Side-chain changes in a nanobody directed at an EVE domain-containing protein

A lone tryptophan marked the binding site on the target, an EVE domain-containing protein. It lay on a strand beside a helix bearing leucine, histidine and lysine, with a valine-bearing loop and an aspartate nearby.

Target sequence: MAYWLMKSEPEAYSWEQLVKDGSTEWDGVRNNAARLHLKAMVPGDQALFYHSGDARAVVGIMEISRGPQADGADGQWVSVQVKPVAPLAKPVTLKEMKAEPRLAEMQMIRQSRLSVSPVTDAEWAVLTGLAKG

Starting nanobody (VHH) sequence: QVQLQESGGGLVQPGGSLRLSCAASGFTLSNYINYWVRQAPEKGLEWVSTIRYSDSDKYYKDSVKGRFTVSRDNAKNTLYLQMNSLKPEDAAQYYCAALGIYSDPPTEYRGQGTQVTVSS

The two are predicted to dock like this:
């Protein structure tokens, strides 16, 4: 099992909307690094749902329910299917993440433009621990 | 210098078997996530199977579970896909790939593909 972080603007598609829908296609990713991260996903992987824009917080945990598939006509881009697992007990803000030394090398923090990035086992444990308290 | 070369495709009858090979040169396969994708005519790329850094860390698309087995021979630096009980819907161009997701930028190497045809 691998862990990921995936960004969505809440006005475009929120965690709450994902919960209502029960699943969604995580499509429209058009950045090359993010595309390669999607290609590395398998069903059963888990991901942090991050609200971007002004919200700037991780709010939920989702699961990859279907692996990479072509997105669009040109065959270059891919999407995955996700479903919600659980909301975080407490959102974890970007400010809290940046203040945490154990997350300093987290790819999302080092490369803030990436909408899809890997999360190590250690980073996942730290971040989900912050969500409890 | 970096290459992935697929082989082992061909024509088989429904219910038959093929073993695809993907030989890597210029890099070590087990340092990367390795996967197989396929593309049927007029369809998009479809993920088939992944093997991660550990040789036991294997994943399959639901429709191929129990029929296909991904494996890696680290001494030969070669990725395999054993395909059993082949069906017409398995016919496609099969590509192997290796992903480095912890490099900056992340890296993908992909082969040219090998054709699998299933016909009665």
């Amino acid at each position: 099992m691998a862990y990921w972080l995936m960004k969505s603007e809440p006005e475009a598609y929120s965690w709450e909307q994902l919960v209502k829908d029960g699943s969604t296609e995580w499509d429209g990713v058009r950045n090359n690094a993010a595309r390669l991260h999607l290609k590395a996903m398998v069903p059963g992987d888990q991901a942090l749902f991050y609200h971007s824009g002004d919200a700037r917080a991780v709010v939920g945990i989702m699961e990859i329910s279907r692996g990479p598939q072509a997105d669009g006509a040109d065959g270059q881009w891919v999407s995955v299917q996700v479903k919600p697992v659980a909301p975080l007990a407490k959102p974890v803000t970007l400010k809290e993440m940046k203040a945490e030394p154990r997350l300093a090398e987290m790819q999302m923090i080092r490369q803030s433009r990436l909408s899809v990035s890997p999360v190590t086992d250690a980073e996942w444990a730290v971040l989900t621990g912050l969500a409890k308290g | 210098q970096v290459q992935l070369q697929e082989s082992g495709g061909g024509l088989v009858q429904p219910g038959g078997s093929l073993r695809l090979s993907c030989a890597a040169s210029g890099f070590t396969l087990s340092n990367y996530i390795n996967y197989w994708v396929r593309q049927a005519p007029e369809k998009g790329l479809e993920w088939v199977s992944t093997i991660r850094y550990s040789d036991s860390d294997k994943y399959y698309k639901d429709s191929v579970k129990g029929r296909f087995t991904v494996s890696r021979d680290n001494a030969k630096n070669t990725l395999y896909l054993q395909m059993n009980s082949l069906k017409p819907e398995d016919a496609a161009q099969y590509y192997c790939a290796a992903l480095g997701i912890y490099s900056d930028p992340p890296t993908e190497y992909r082969g040219q593909g090998t054709q699998v045809t299933v016909s009665s």

Nothing was measured experimentally; all structures and binding effects were computational predictions. Residues were numbered sequentially along each chain, not by an antibody scheme.

In the starting model, the binder's CDR3 covered the target stretch from A33 to A40 and reached target W4, Q111 and P118. CDR2 met target M1, A40, V42 and D45, while binder framework residues L45 and W47 formed backbone hydrogen bonds with target A70 and P68, respectively. Each variant was built from and compared with the best design so far, termed the reference. All changes were in the binder.

(1) Y59M+E108K was examined, and the prediction was greatly reduced binding. In the reference, Y59 of CDR2 lay against target V42 and hydrogen-bonded to the backbone of target M1. E108 of CDR3 rested on target L36 and K39 and formed a salt bridge with the latter. The variant could not be placed reliably on the target. A lysine facing target K39 would plausibly turn attraction into repulsion, but the tyrosine was removed at the same time, so the effects could not be separated. Neither change was kept.

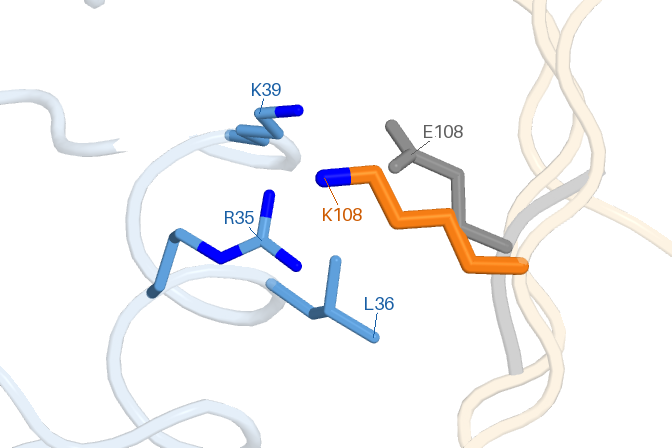
E108K laid onto the earlier design's pose near target R35, L36 and K39, with the old side chain in gray, the new one in orange and target residues in blue. These views use one predicted model apiece and draw its polar contacts as dashes; the discussion ignores those that don't recur across predictions.

(2) Following R52M, predicted affinity for the target fell far below that of the reference. R52 of CDR2 had formed a salt bridge with target D45, hydrogen-bonded to the backbone of target A40 and leaned on target V42. No dependable binding geometry emerged with methionine. Its side chain is long and flexible but has no charge or hydrogen-bond donor, suggesting that nonpolar contact alone was insufficient here. The change was discarded.

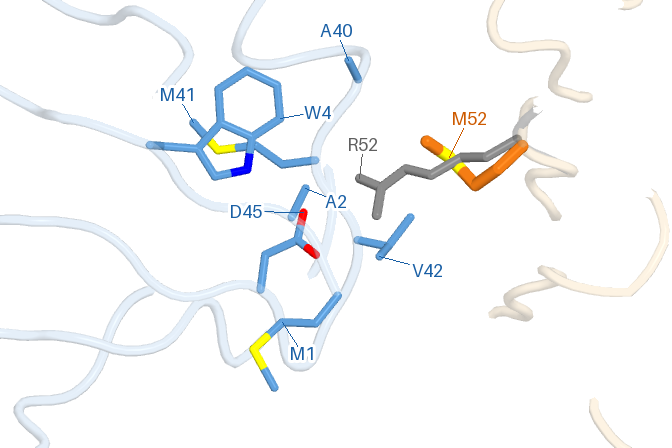
R52M superimposed on the earlier design's pose, with target residues including A40, V42 and D45.

(3) Carrying R52W, the binder was predicted to bind far worse than the reference. Its position on the target was uncertain, so no new contacts could be assigned. Tryptophan offers a broad surface and one hydrogen-bond donor, but its rigid, neutral ring cannot reproduce the salt bridge with target D45 and may have fitted poorly beside target V42. Arginine was retained.

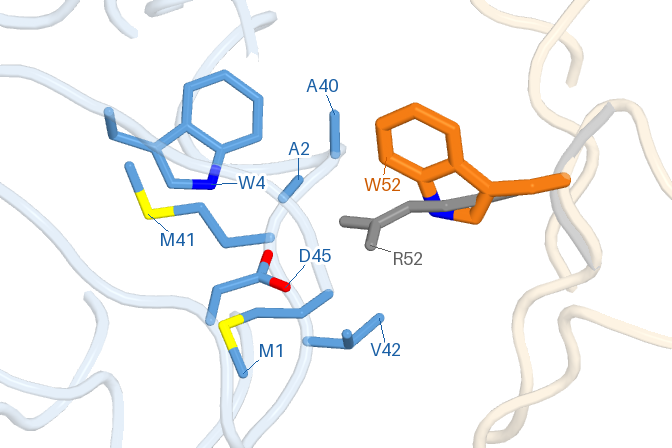
R52W laid onto the earlier design's pose beside target W4, A40, V42 and D45.

(4) With R52L, the modelled complex appeared far less stable than the reference. Leucine might in principle suit target V42, yet no well-defined complex was obtained. Being shorter than arginine and wholly nonpolar, it presumably left target D45 and the backbone of target A40 without their polar partner. The reference was unchanged.

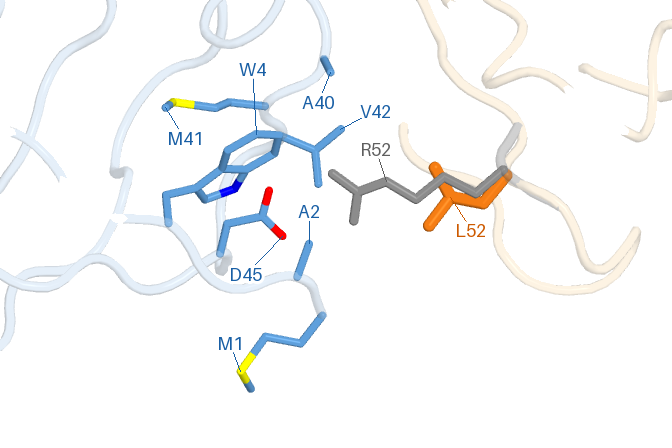
R52L placed on the earlier design's pose, near target A40, M41, V42 and D45.

(5) For Y59L, predicted affinity was greatly diminished versus the reference. The change removed the aromatic ring and hydroxyl of a CDR2 residue that had contacted target V42 and the backbone of target M1, and the resulting model was too uncertain to interpret. Here the tyrosine was replaced alone, which suggested that an aliphatic side chain was a poor substitute and that Y59M could have contributed to the loss in variant 1. Tyrosine was kept.

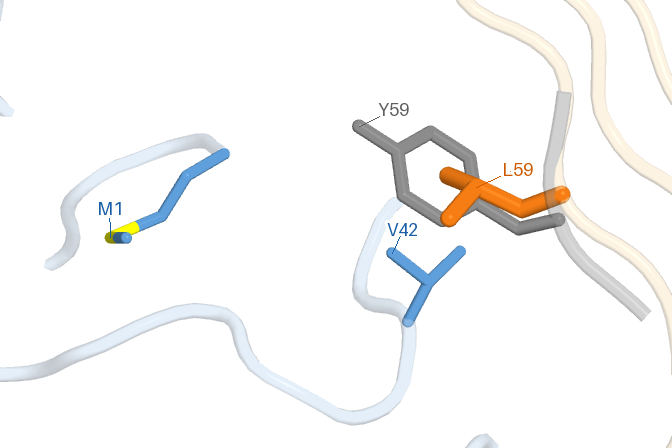
Y59L with target M1 and V42.

(6) The prediction for R52Y was a large reduction in binding. No reliable arrangement replaced the arginine's contacts with target A40, V42 and D45. Tyrosine can donate a hydrogen bond, but its single neutral hydroxyl probably could not serve both a carboxylate and a backbone carbonyl as the guanidinium group of arginine can. The starting design remained the reference.

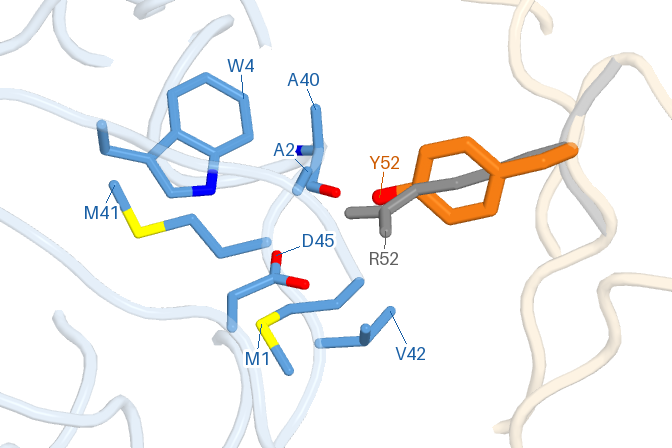
R52Y overlaid on the earlier design's pose, with target A40, V42 and D45 among the residues drawn.

(7) Following D104E, computed affinity for the target increased relative to the reference. D104 of CDR3 had hydrogen-bonded to target Q111. Glutamate preserved that bond and added a salt bridge with target R110. Because the charge was the same, the gain was most simply explained by reach: one more methylene group appeared to bring the carboxylate within range of the target arginine. D104E was carried forward in the new reference.

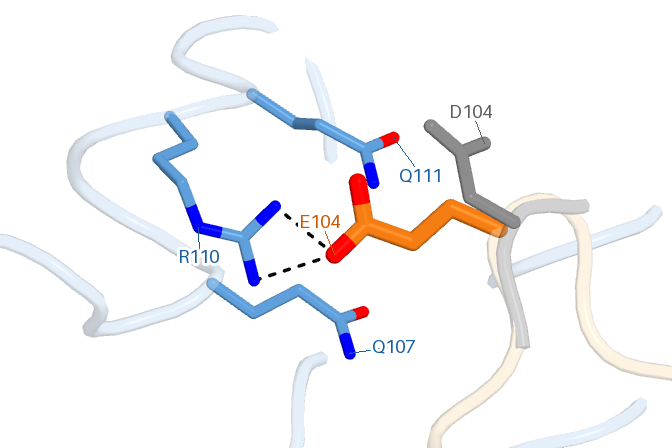
D104E with target Q107, R110 and Q111.

(8) Carrying T107V, the binder was expected to bind much like the reference. Threonine and valine at this CDR3 position both only grazed target L36. The two are similar in size and branching, and exchanging a hydroxyl for a methyl at the edge of the interface probably buried little additional surface. The change was not adopted.

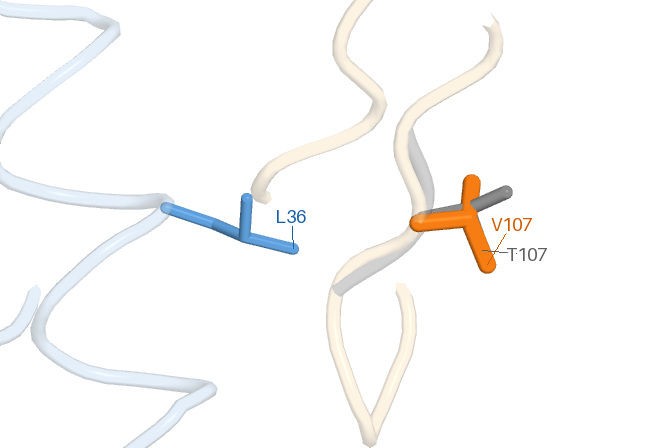
T107V beside target L36.

(9) With D55S, the modelled complex appeared about as stable as the reference. Neither aspartate nor serine at this CDR2 position made a persistent contact with the target. Elsewhere, binder I101 gained a backbone hydrogen bond with target H37, without evident net benefit. The negative charge at position 55 thus seemed dispensable, and the reference stayed as it was.

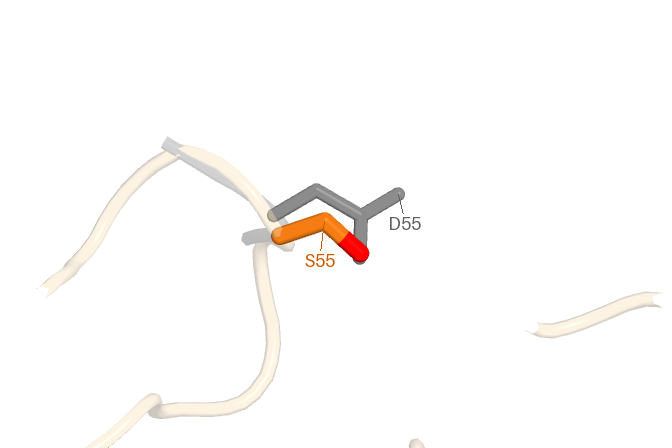
D55S, with no target residue near enough to be drawn.

(10) For D57L+I101W, predicted affinity dropped far below that of the reference. D57 of CDR2 had only brushed target M1, whereas I101 of CDR3 had nestled against target W4 and H37 and shared a backbone hydrogen bond with target Q107. The variant yielded no trustworthy placement. Tryptophan may have been too bulky for the space that isoleucine occupied, although a contribution from D57L could not be excluded. Both changes were dropped.

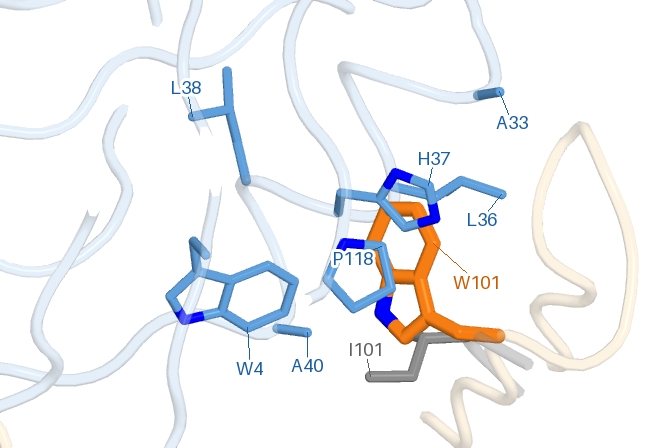
I101W laid onto the earlier design's pose among target residues including W4, L36, H37 and P118.

(11) G100S+T107V was examined, and the prediction was enhanced binding. In CDR3, position 100 had no lasting target contact as glycine or serine, and position 107 still only skimmed target L36. The added contact came from Y35 of CDR1, which settled against target K39. Since T107V alone had made little difference in variant 8, the gain pointed to G100S, by itself or together with the valine. Serine is less flexible than glycine and may have steadied the loop, but the contacts did not establish this. Both changes joined D104E in the reference.

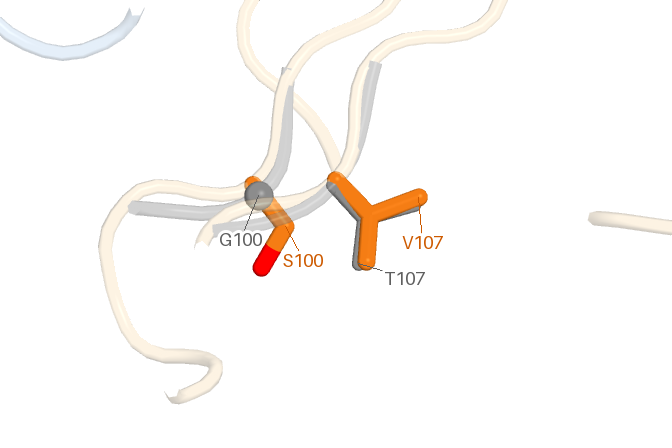
G100S+T107V, with no target residue close enough to appear.

(12) Following R52K+I101L, predicted affinity decreased sharply from that of the reference. Lysine stayed in contact with target V42 but lost both the salt bridge with target D45 and the hydrogen bond to the backbone of target A40. Leucine at position 101 maintained contact with target W4 and H37 and also reached target A40. The lost contacts suggested that positive charge could not stand in for arginine's length and multiple donors, though neither change was tested alone. The pair was rejected.

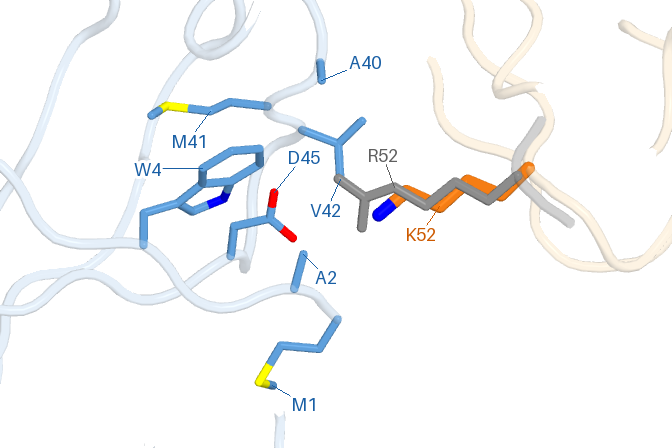
R52K with target residues including A40, V42 and D45.

(13) Carrying P106E, the binder was predicted to bind about as well as the reference. Like the proline, glutamate at this CDR3 position lay against target A33, L36 and H37, and it added hydrogen bonds to target H37 and Q107. Binder I101 gained contact with target A40, and binder R110 no longer sat near the like charge of target K39. However, binder E104 lost its hydrogen bond to target Q111. That loss, together with the loss of proline's rigidity and the cost of partly burying a charge, may have offset the gains. Proline was retained.

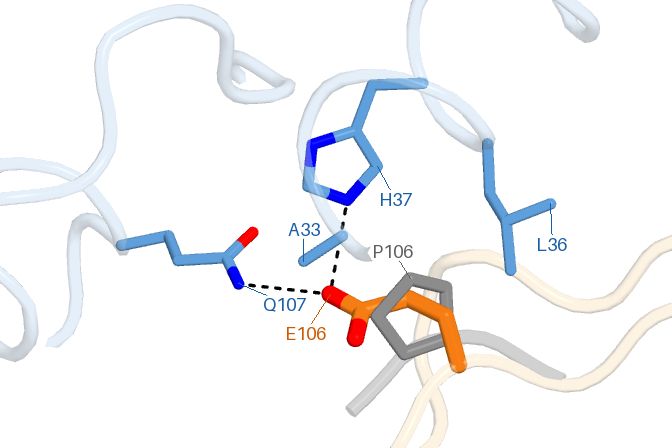
P106E with target A33, L36, H37 and Q107.

(14) With R52Y, now made alongside G100S+D104E+T107V, the modelled complex appeared far less stable than the reference. The arginine had still engaged target A40, V42 and D45, and, as in variant 6, tyrosine gave no credible binding mode. The gains in CDR3 evidently did not compensate for losing these CDR2 interactions. The change was not kept.

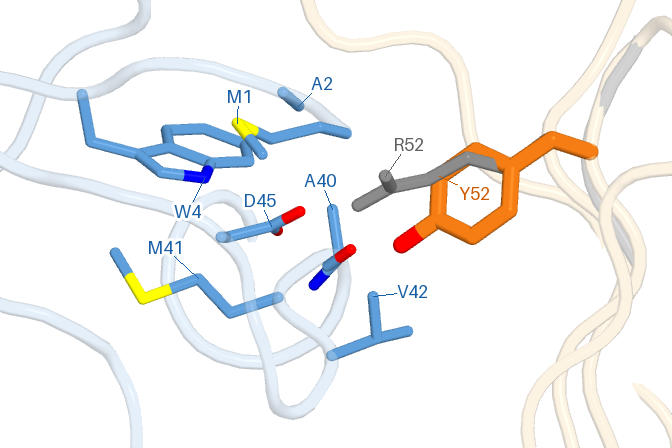
R52Y superimposed on the earlier design's pose near target A40, M41, V42 and D45.

(15) For Y102S, predicted affinity improved over the reference. Y102 of CDR3 had touched target P118 in the starting design but had no consistent target contact in the reference, and serine made none either. The contacts therefore did not explain the gain, although removing a bulky, unengaged ring may have helped the loop settle. The change was carried forward.

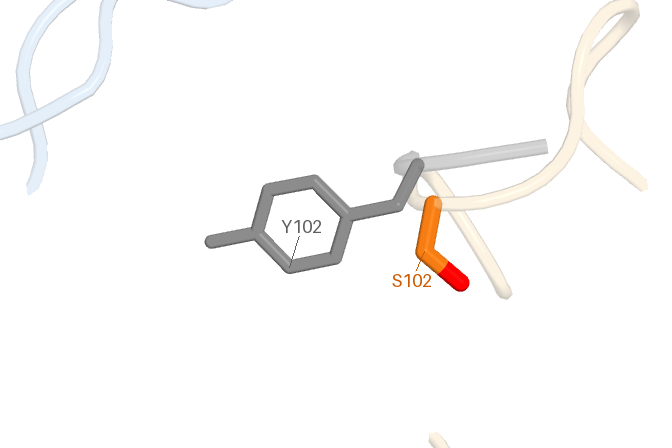
Y102S, with no target residue within drawing distance.

The best design overall was variant 15, which carried G100S+Y102S+D104E+T107V. It was predicted to bind far better than the starting nanobody, and its interface was modelled with confidence.

Final sequence: QVQLQESGGGLVQPGGSLRLSCAASGFTLSNYINYWVRQAPEKGLEWVSTIRYSDSDKYYKDSVKGRFTVSRDNAKNTLYLQMNSLKPEDAAQYYCAALSISSEPPVEYRGQGTQVTVSS

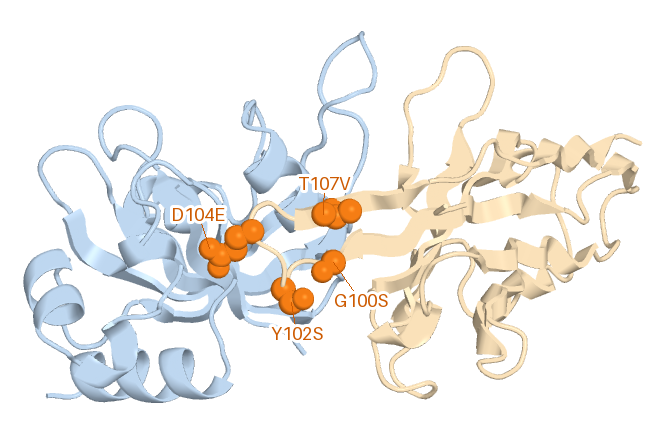
The whole final complex, with the target in pale blue, the binder in pale orange and the side chains of G100S+Y102S+D104E+T107V as orange spheres.

Taken together, the predictions most clearly favored arginine at binder position 52, where it linked target D45 to the backbone of target A40 while covering target V42. They also favored tyrosine at position 59, which joined binder T50 against the same valine. In CDR3, glutamate was preferred to aspartate at position 104, apparently because it reached target R110. Serine was favored at position 102 and, in the company of V107, at position 100, although neither serine steadily touched the target.

The rest of the modelled interface relied on moderately sized nonpolar side chains in CDR3: L99 on target L36, K39 and A40, I101 on target W4 and H37, and P106 on target A33, L36 and H37, where glutamate was also tolerated. Binder E108 and Y35 engaged target K39, and framework L45 and W47 held the target loop at A70 and P68. The predictions argued against replacing binder R52 or substituting leucine for binder Y59. On the weaker evidence of paired changes, they also disfavored a positive charge at binder position 108 and a bulky ring at binder position 101.